A mostly helical surface that mixes methionines and leucines with glutamines and scattered charges poses an awkward problem: a binder has to cover the greasy parts without stranding the polar groups between them. The target here was an importin N-terminal domain-containing protein from Rotaria, possibly a single domain of it, and the binder was a nanobody. Every structure was computed, and every verdict on binding came from a prediction about the interface, not from an experiment.

Target: MESSSDLRSMIEQTLTMIITPDQQLIEKGQTQLQALELLDTYALALTEISIDNKRDISIRQLAGVLLRKYVSKHWTKDIENFIEPEVPEQVCR

Starting nanobody: EVQLQESGGGLVQAGGSLRLSCAASGSTFGIDPMGWYRQAPGKQREVVAVIFSSGTTLYVDSVKGRFTISRDNAKNTVYLQMNSLKPEDTAVYYCNVQFEGNIPLFEWGKGTLVTVSS

This is the structural model for those sequences.
């Protein structure tokens, strides 16, 4: 399942696990989310969830937090990759 | 209920290769995605590679170009070919299935130990 709506549904169910007051469900959801983070449409899906006013506020807020974490993490990786290129010349962003 | 069985771990020297297998059995209709995680001593379990039934594959950066995940959908079996192994790859490797249809699963395999010596 890799369609945009299927991915969004998987992410929403995973976020629901994370906000449940059950440590085993929280840990499982966080671990499952690691795999979904690898999809190139992950940030788009989080954005769509975070702005969908038909979703529960707790899910929207968590999607927003995760989106900010994702952007910060990948911004740092992009800077490191760019500064240490396979070409010997250094390029700053 | 889905059951997962990993195999193929062992001791190998740096630069070597191993192939892991994981068979899913039980009620396996609609399971997707399947994947591999690993846990080094004292560390949290982290994703390594994921494969969807469509054939889409995803990898963490640290294993790209060295590891290859593949899947036999008819057998509900996932494989991880690990080449150019490094001591940093030493961990217990766990197989996972995330969903059966739209229902999140909570099942992991028992894990298989991979030890890479320098």
């Amino acid at each position: 399942m890799e369609s945009s709506s299927d991915l969004r549904s998987m992410i929403e169910q995973t976020l629901t696990m994370i906000i449940t007051p059950d440590q085993q469900l929280i840990e499982k959801g966080q671990t499952q989310l690691q795999a979904l983070e690898l999809l190139d449409t992950y940030a788009l899906a989080l954005t769509e969830i975070s702005i969908d006013n038909k979703r529960d506020i707790s899910i929207r807020q968590l999607a927003g937090v995760l989106l900010r974490k994702y952007v910060s993490k990948h911004w740092t990786k992009d800077i490191e990759n760019f500064i240490e290129p396979e070409v010997p010349e250094q390029v700053c962003r | 209920e889905v059951q997962l069985q990993e195999s193929g771990g062992g001791l190998v020297q740096a630069g070597g290769s191993l192939r892991l297998s994981c068979a899913a059995s039980g009620s396996t209709f609609g399971i997707d995605p399947m994947g591999w995680y690993r846990q080094a001593p004292g560390k949290q379990r982290e994703v390594v590679a994921v494969i969807f039934s469509s054939g889409t594959t995803l990898y963490v950066d640290s294993v790209k170009g060295r590891f290859t995940i593949s899947r036999d959908n008819a057998k509900n079996t996932v494989y991880l070919q690990m080449n150019s192994l490094k001591p940093e790859d030493t961990a217990v490797y766990y197989c996972n299935v995330q969903f059966e249809g739209n229902i999140p699963l909570f099942e992991w395999g028992k894990g298989t130990l991979v030890t890479v010596s320098s």

Numbering runs sequentially along each chain, not by an antibody scheme. In the starting model, the nanobody's framework lay against target Thr31, Gln34, Ala35 and Leu38. CDR2 reached target Glu2, Ala35, Leu38 and Leu39, while CDR3 spread over target Met10, Gln13, Met17, Lys28 and Gln32. Each variant was made from the best design so far, the parent, and compared with it.

The first variant was F52Y+F106W. Phe52 in CDR2 had packed against target Leu39, and Phe106 in CDR3 against target Met17 and Lys28. It scored below the parent and could not be placed reliably on the target. Either the added hydroxyl or the larger indole may have fitted poorly, but the pair could not be told apart.

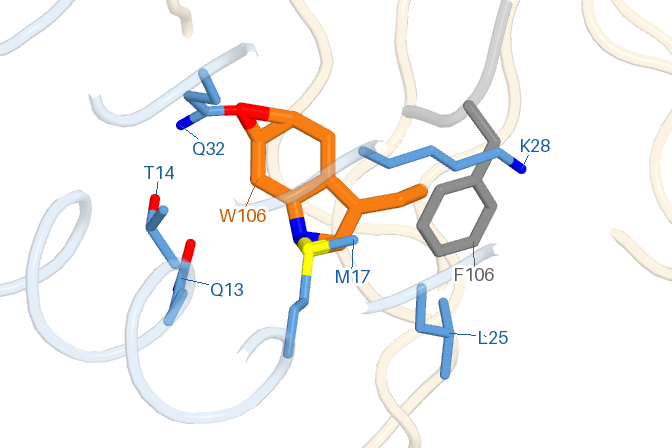
F106W near target Met17 and Lys28, with the old side chain in gray, the new one in orange and target residues in blue. In every panel, a dashed line is a polar contact in that particular model; the discussion ignores those that don't recur across predictions.

Q98L replaced a CDR3 glutamine that lay against target Gln32 and made a backbone hydrogen bond with it. The modelled interaction got weaker, and no dependable pose emerged. Leucine keeps much of glutamine's bulk but has no amide, which may have mattered beside a polar partner.

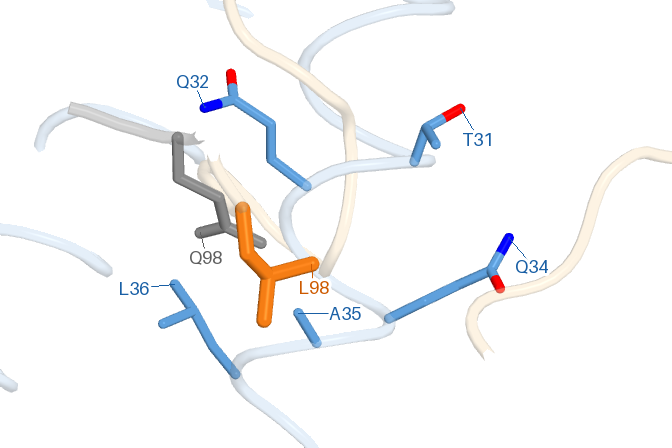
Q98L laid onto the parent's pose, near target Thr31, Gln32 and Ala35.

F52Y+S54G altered CDR2 at Phe52, which rested on target Leu39, and at Ser54, which hydrogen-bonded to target Glu2. The modelled interface deteriorated, leaving the binder's position uncertain. Glycine removes the serine hydroxyl and loosens a loop, though the tyrosine could equally have been responsible.

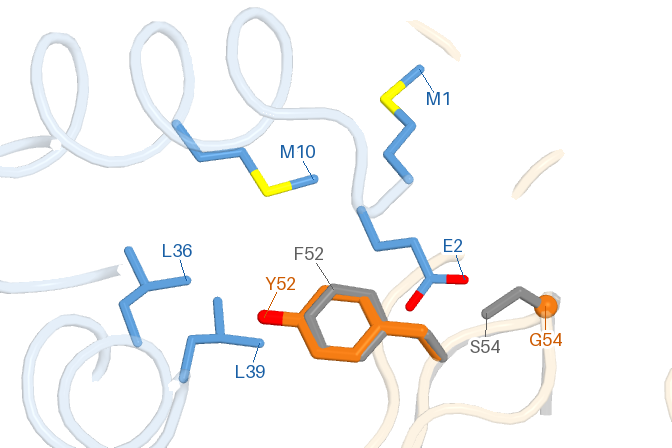
F52Y+S54G laid onto the parent's pose, near target Glu2, Met10 and Leu39.

In CDR3, N102S shortened an asparagine that had a backbone hydrogen bond with target Gln13. This variant scored below the parent, without a trustworthy pose. A backbone bond need not depend on the side chain, so the cause was unclear; asparagine may have helped shape the loop.

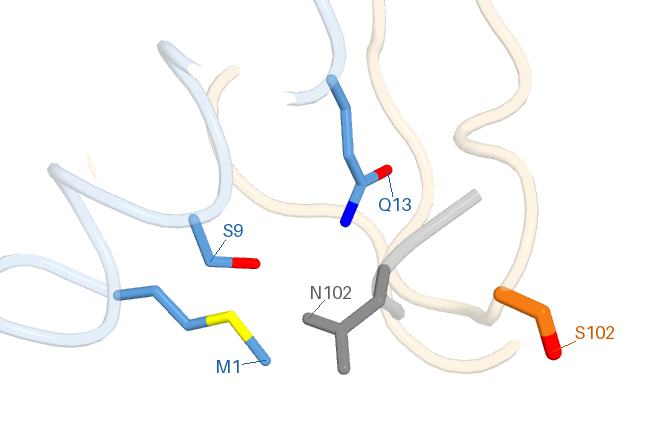
N102S laid onto the parent's pose, near target Ser9 and Gln13.

S54R exchanged the serine that hydrogen-bonded to target Glu2 for arginine. The modelled interaction got stronger, and this variant became the parent. Arg54 packed against Glu2 in place of the hydrogen bond. No salt bridge appeared, but a long, flexible, positive side chain plausibly suited this acidic spot at the target's N-terminus.

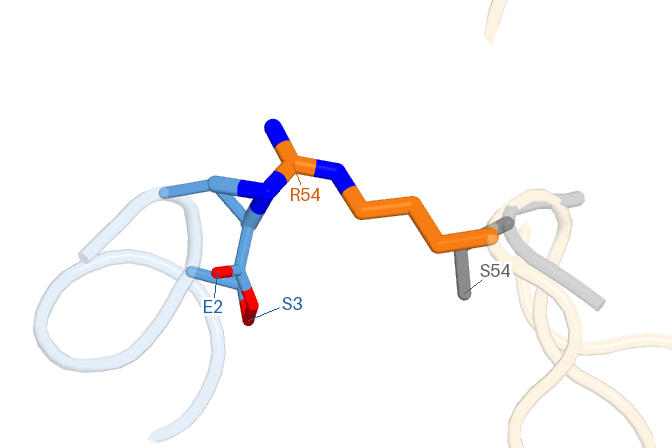
S54R beside target Glu2 and Ser3.

F52Y+L58M changed Phe52, now touching target Leu7 as well as Leu39, and CDR2's Leu58, which packed on target Leu38 and Leu39. It scored far below the parent and yielded no reliable pose. Both substitutions disturbed a leucine-rich patch, one adding polarity and the other flexibility. Every variant containing Tyr52 had now lost ground, although always with a second substitution present.

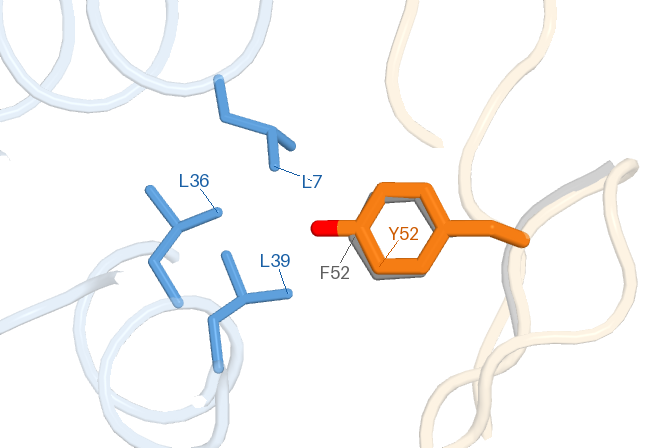
F52Y laid onto the parent's pose, near target Leu7, Leu36 and Leu39.

Y59V took the ring from a CDR2 tyrosine that only grazed target Leu38. The modelled interface deteriorated, and the pose became uncertain. So marginal a contact hardly explained the loss; the tyrosine may instead have supported the nanobody's own structure next to Leu58.

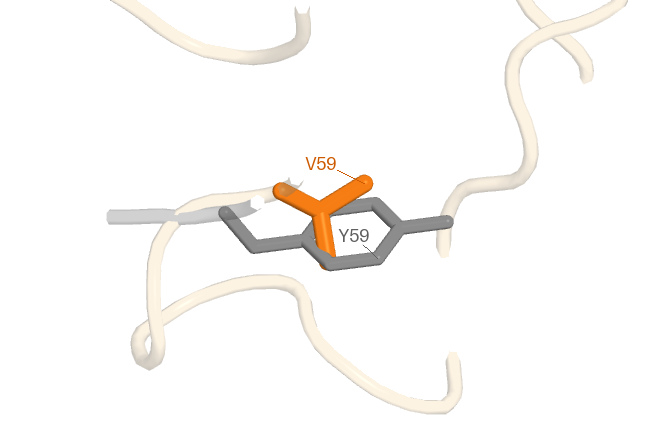
Y59V, with no target residue close enough to be drawn.

L58S put a small polar residue where the binder's leucine had met target Leu38 and Leu39. The modelled interaction got much weaker, with no convincing placement of the binder. Serine cannot cover those leucines, and since this substitution came alone, it argued that hydrophobic bulk at position 58 mattered a great deal.

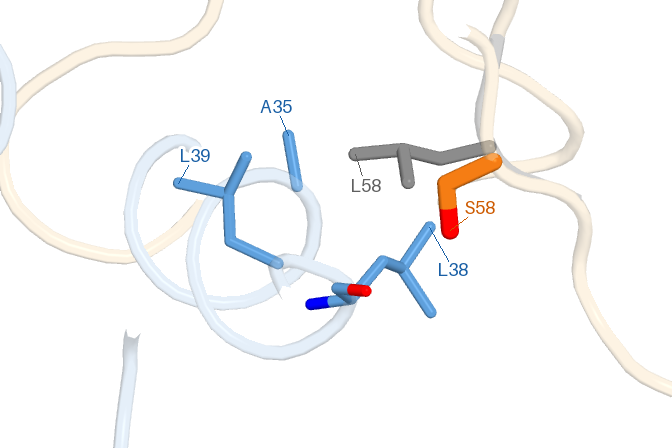
L58S laid onto the parent's pose, near target Ala35, Leu38 and Leu39.

R54H swapped the arginine lying against target Glu2 for histidine. The result scored below the parent and lacked a dependable pose. Histidine is shorter, stiffer and mostly uncharged at neutral pH, so it probably offered the glutamate less.

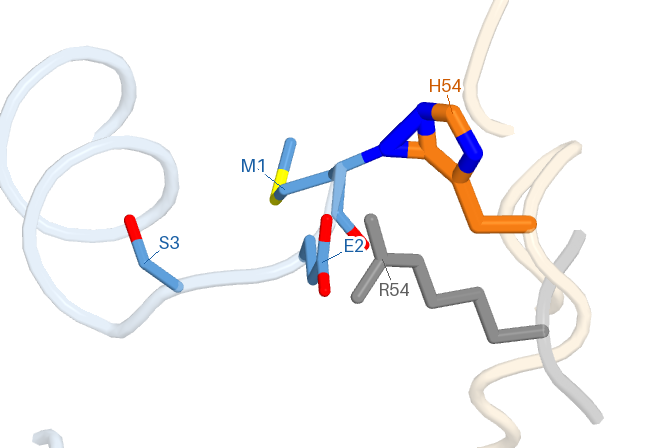
R54H near target Met1, Glu2 and Ser3.

N102D kept the shape of the binder's asparagine, with its backbone bond to target Gln13, but made it acidic. The modelled interaction weakened, and the complex was no longer well defined. Repulsion from nearby target Asp6 was possible, but neutral serine had also lost here, so the asparagine amide itself may have been useful.

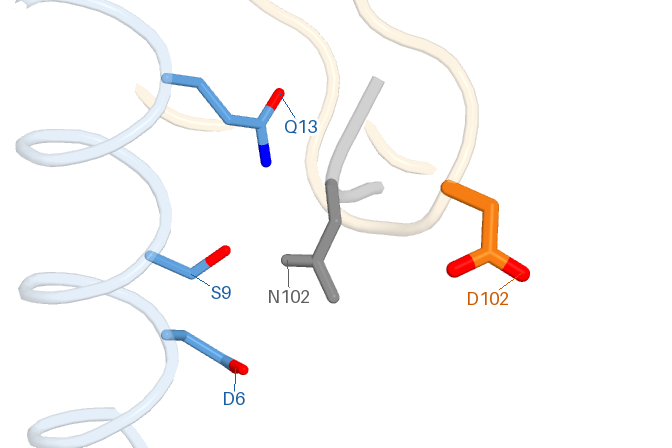
N102D laid onto the parent's pose, near target Asp6, Ser9 and Gln13.

S53R changed a CDR2 serine with no consistent contact to the target. The modelled interface improved, and the substitution was carried forward. Arg53 itself only brushed target Glu2, but its neighbours gained: Phe52 reached target Met10, and Arg54 added packing on target Met1 and a backbone hydrogen bond with Glu2. In CDR3, Asn102 and Pro104 lost their contacts with target Gln13. The benefit seemed indirect, perhaps from extra positive charge settling CDR2 against the target's N-terminus.

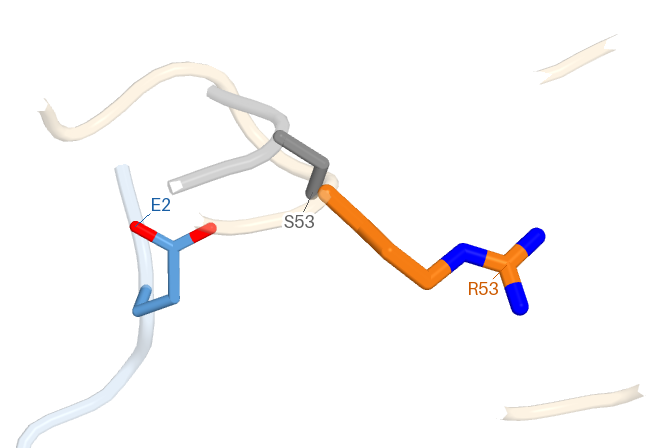
S53R beside target Glu2.

F52V+Y59W shrank Phe52, by then packed on target Glu2, Leu7, Met10 and Leu39, and enlarged Tyr59, which just skimmed target Leu38. The modelled interface deteriorated sharply, and no credible pose remained. Valine could hardly span what the phenyl ring had covered, although the tryptophan may have contributed too.

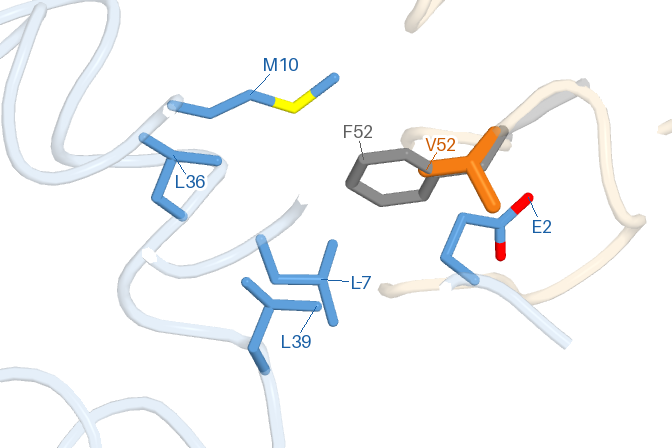
F52V laid onto the parent's pose, near target Glu2, Leu7, Met10 and Leu39.

E100R reversed the charge of a CDR3 glutamate that had no lasting contact with the target. It scored above the parent and replaced it. Arg100 made no persistent contact either, while Phe52 lost target Leu39 and the binder's Phe99 lost target Met10, so the contacts did not explain the gain. The target sequence is acidic overall, which makes longer-range electrostatics a reasonable guess.

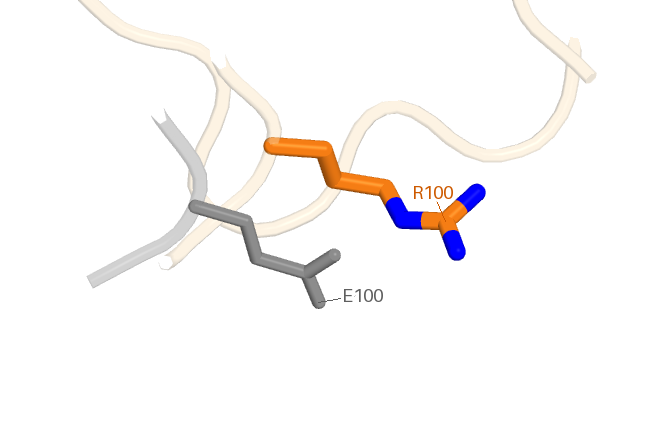
E100R, with no target residue near enough to be shown.

R54F placed an aromatic ring where arginine had packed on target Met1 and Glu2 and made a backbone hydrogen bond with Glu2. The modelled interaction got weaker. Phe54 kept the bond and the packing on Glu2 but lost Met1. Together with the serine and histidine results, this suggested that the position wanted arginine's reach and charge more than bulk.

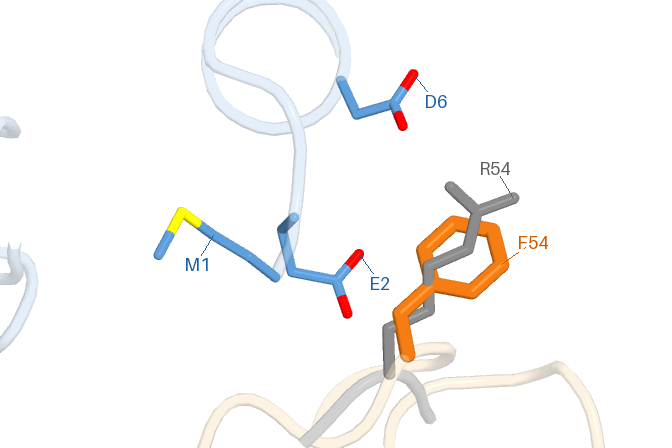
R54F near target Met1, Glu2 and Asp6.

Q98L was then tried on the current parent, where Gln98 hydrogen-bonded to target Lys28 and Gln32, packed on Gln32 and had a backbone bond with Lys28. It scored below the parent. The binder shifted, and Leu98 packed on Gln32 and target Ala35, with a backbone bond to Gln32. Phe52 regained target Leu39, Phe99 regained target Met10, and Arg53 formed a salt bridge with target Glu2. Against that, Phe52 left Met10, framework Val47 left Ala35, and Arg54 lost its backbone bond to Glu2. The new contacts apparently did not repay these losses and the glutamine's hydrogen bonds.

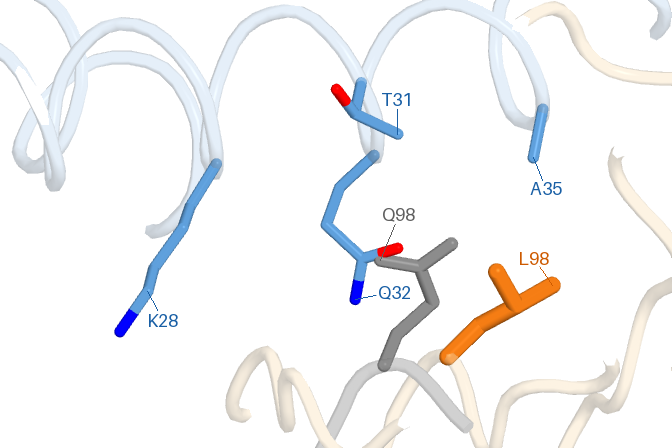
Q98L among target Lys28, Thr31, Gln32 and Ala35.

Q98D offered a shorter, acidic side chain in place of the same glutamine, with its bonds to target Lys28 and Gln32. The modelled interface deteriorated. Asp98 retained only the backbone bond with Lys28 and made no salt bridge to it. Phe52 recovered target Leu39, but CDR2's Thr56 lost a backbone bond to target Glu2 and Pro104 left target Met17. Aspartate was probably too short to stay in touch with Gln32.

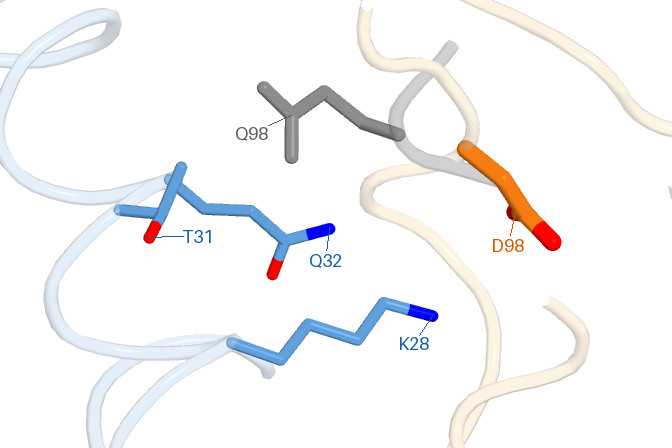
Q98D near target Lys28, Thr31 and Gln32.

Q98L+G101T combined replacement of that glutamine, again bonded to target Lys28 and Gln32, with a threonine at a CDR3 glycine that had no regular target contact. The modelled interaction got stronger, and both substitutions passed into the new parent. The pose moved, with Leu98 packing on Gln32 and Thr101 only grazing target Gln13. The binder's Asn96 now hydrogen-bonded to Lys28, Phe52 regained target Leu39 and Phe99 regained target Met10, while Thr56 lost its bonds to target Glu2 and Val47 left target Ala35.

Since Q98L alone had lost against the same parent, the threonine made the difference in this pairing. It may have restricted the loop to a shape in which Asn96 could take over the bond to Lys28. G101T was not tested alone, so whether the leucine helped remained open.

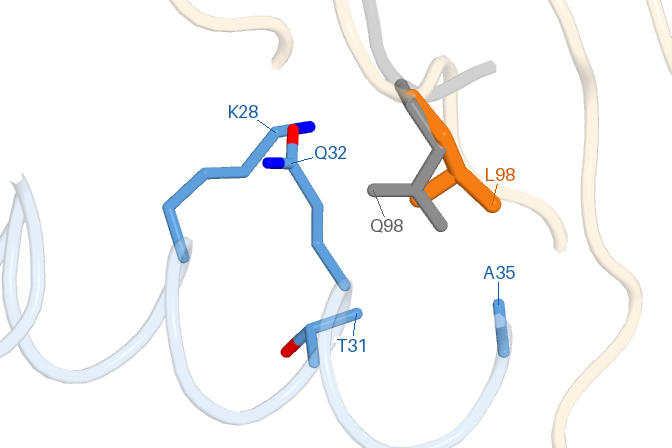
The Q98L substitution of Q98L+G101T, near target Lys28, Gln32 and Ala35.

F52I kept position 52 hydrophobic but removed the ring that packed on target Glu2, Met10 and Leu39. This variant scored far below the parent. Ile52 touched only Glu2, and the bond from Asn96 to target Lys28 also disappeared. Hydrophobicity alone seemed insufficient: the length and flat face of phenylalanine were probably needed to bridge Met10 and Leu39.

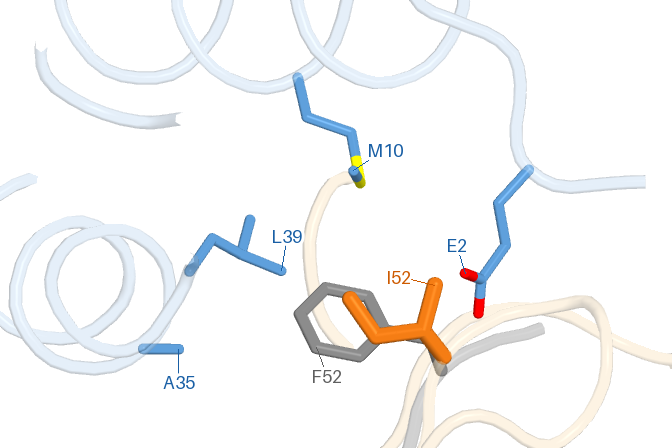
F52I near target Glu2, Met10 and Leu39.

F99Y added a hydroxyl to the CDR3 ring that packed on target Met10, Gln32 and Leu36, at a residue with a backbone bond to Gln32. The modelled interaction weakened. Tyr99 kept that bond but packed on target Lys28 instead. Arg100 moved onto Met10, Phe52 picked up target Leu7 and Val47 regained target Ala35, while framework Tyr37 lost its packing on target Gln34. The hydroxyl was probably unwelcome between Met10 and Leu36, sending the ring towards more polar surroundings.

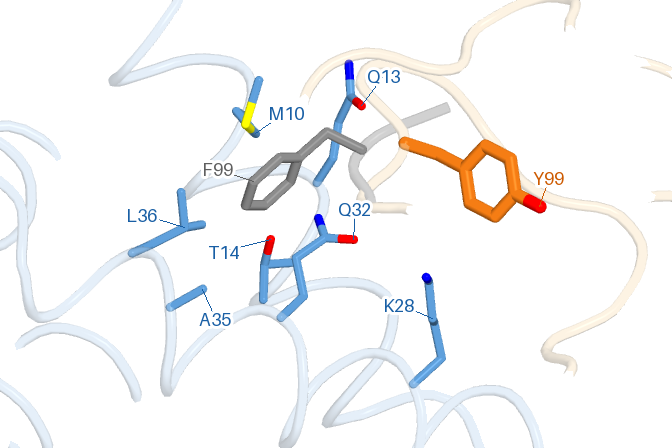
F99Y near target Met10, Lys28, Gln32 and Leu36.

The best design overall carried S53R+S54R+Q98L+E100R+G101T. It scored far above the starting nanobody, and its interface was predicted with confidence.

Final nanobody: EVQLQESGGGLVQAGGSLRLSCAASGSTFGIDPMGWYRQAPGKQREVVAVIFRRGTTLYVDSVKGRFTISRDNAKNTVYLQMNSLKPEDTAVYYCNVLFRTNIPLFEWGKGTLVTVSS

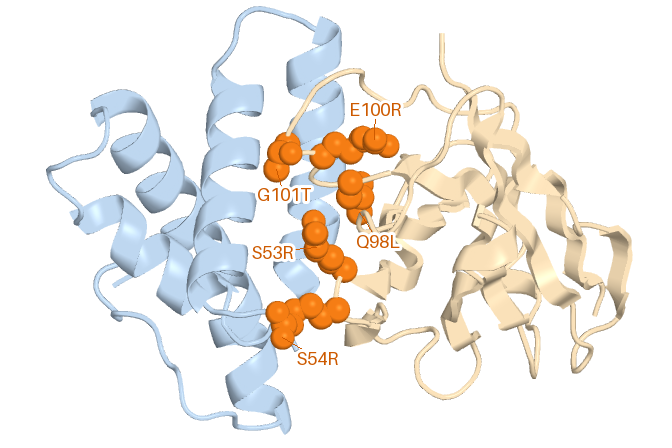
The final complex, with the target in pale blue, the binder in pale orange and the side chains that differ from the start as orange spheres.

The predictions favored a binder that covered the target's hydrophobic patch with well-fitted nonpolar side chains: Phe52 across target Met10 and Leu39, Leu58 on target Leu38 and Leu39, and Phe99 against target Met10 and Leu36. The framework supplied further contacts that were never varied, with Tyr37, Arg45, Val47 and Trp108 together holding target Glu27, Thr31, Gln34 and Leu38.

Around that core, the models preferred positive charge: arginine at binder positions 53 and 54, near target Glu2, and at 100, which ended with a backbone bond to target Gln13. They also seemed to favor a side-chain hydrogen bond to target Lys28, from either Gln98 or Asn96, and accepted Leu98 only alongside Thr101. Tyr59 and Asn102 were best left alone despite their modest contacts. The choices to avoid, on these predictions, were a smaller aliphatic residue at 52, a small polar one at 58, tyrosine at 99 and probably at 52, a ring in place of Arg54, and acidic side chains at 98, 100 or 102.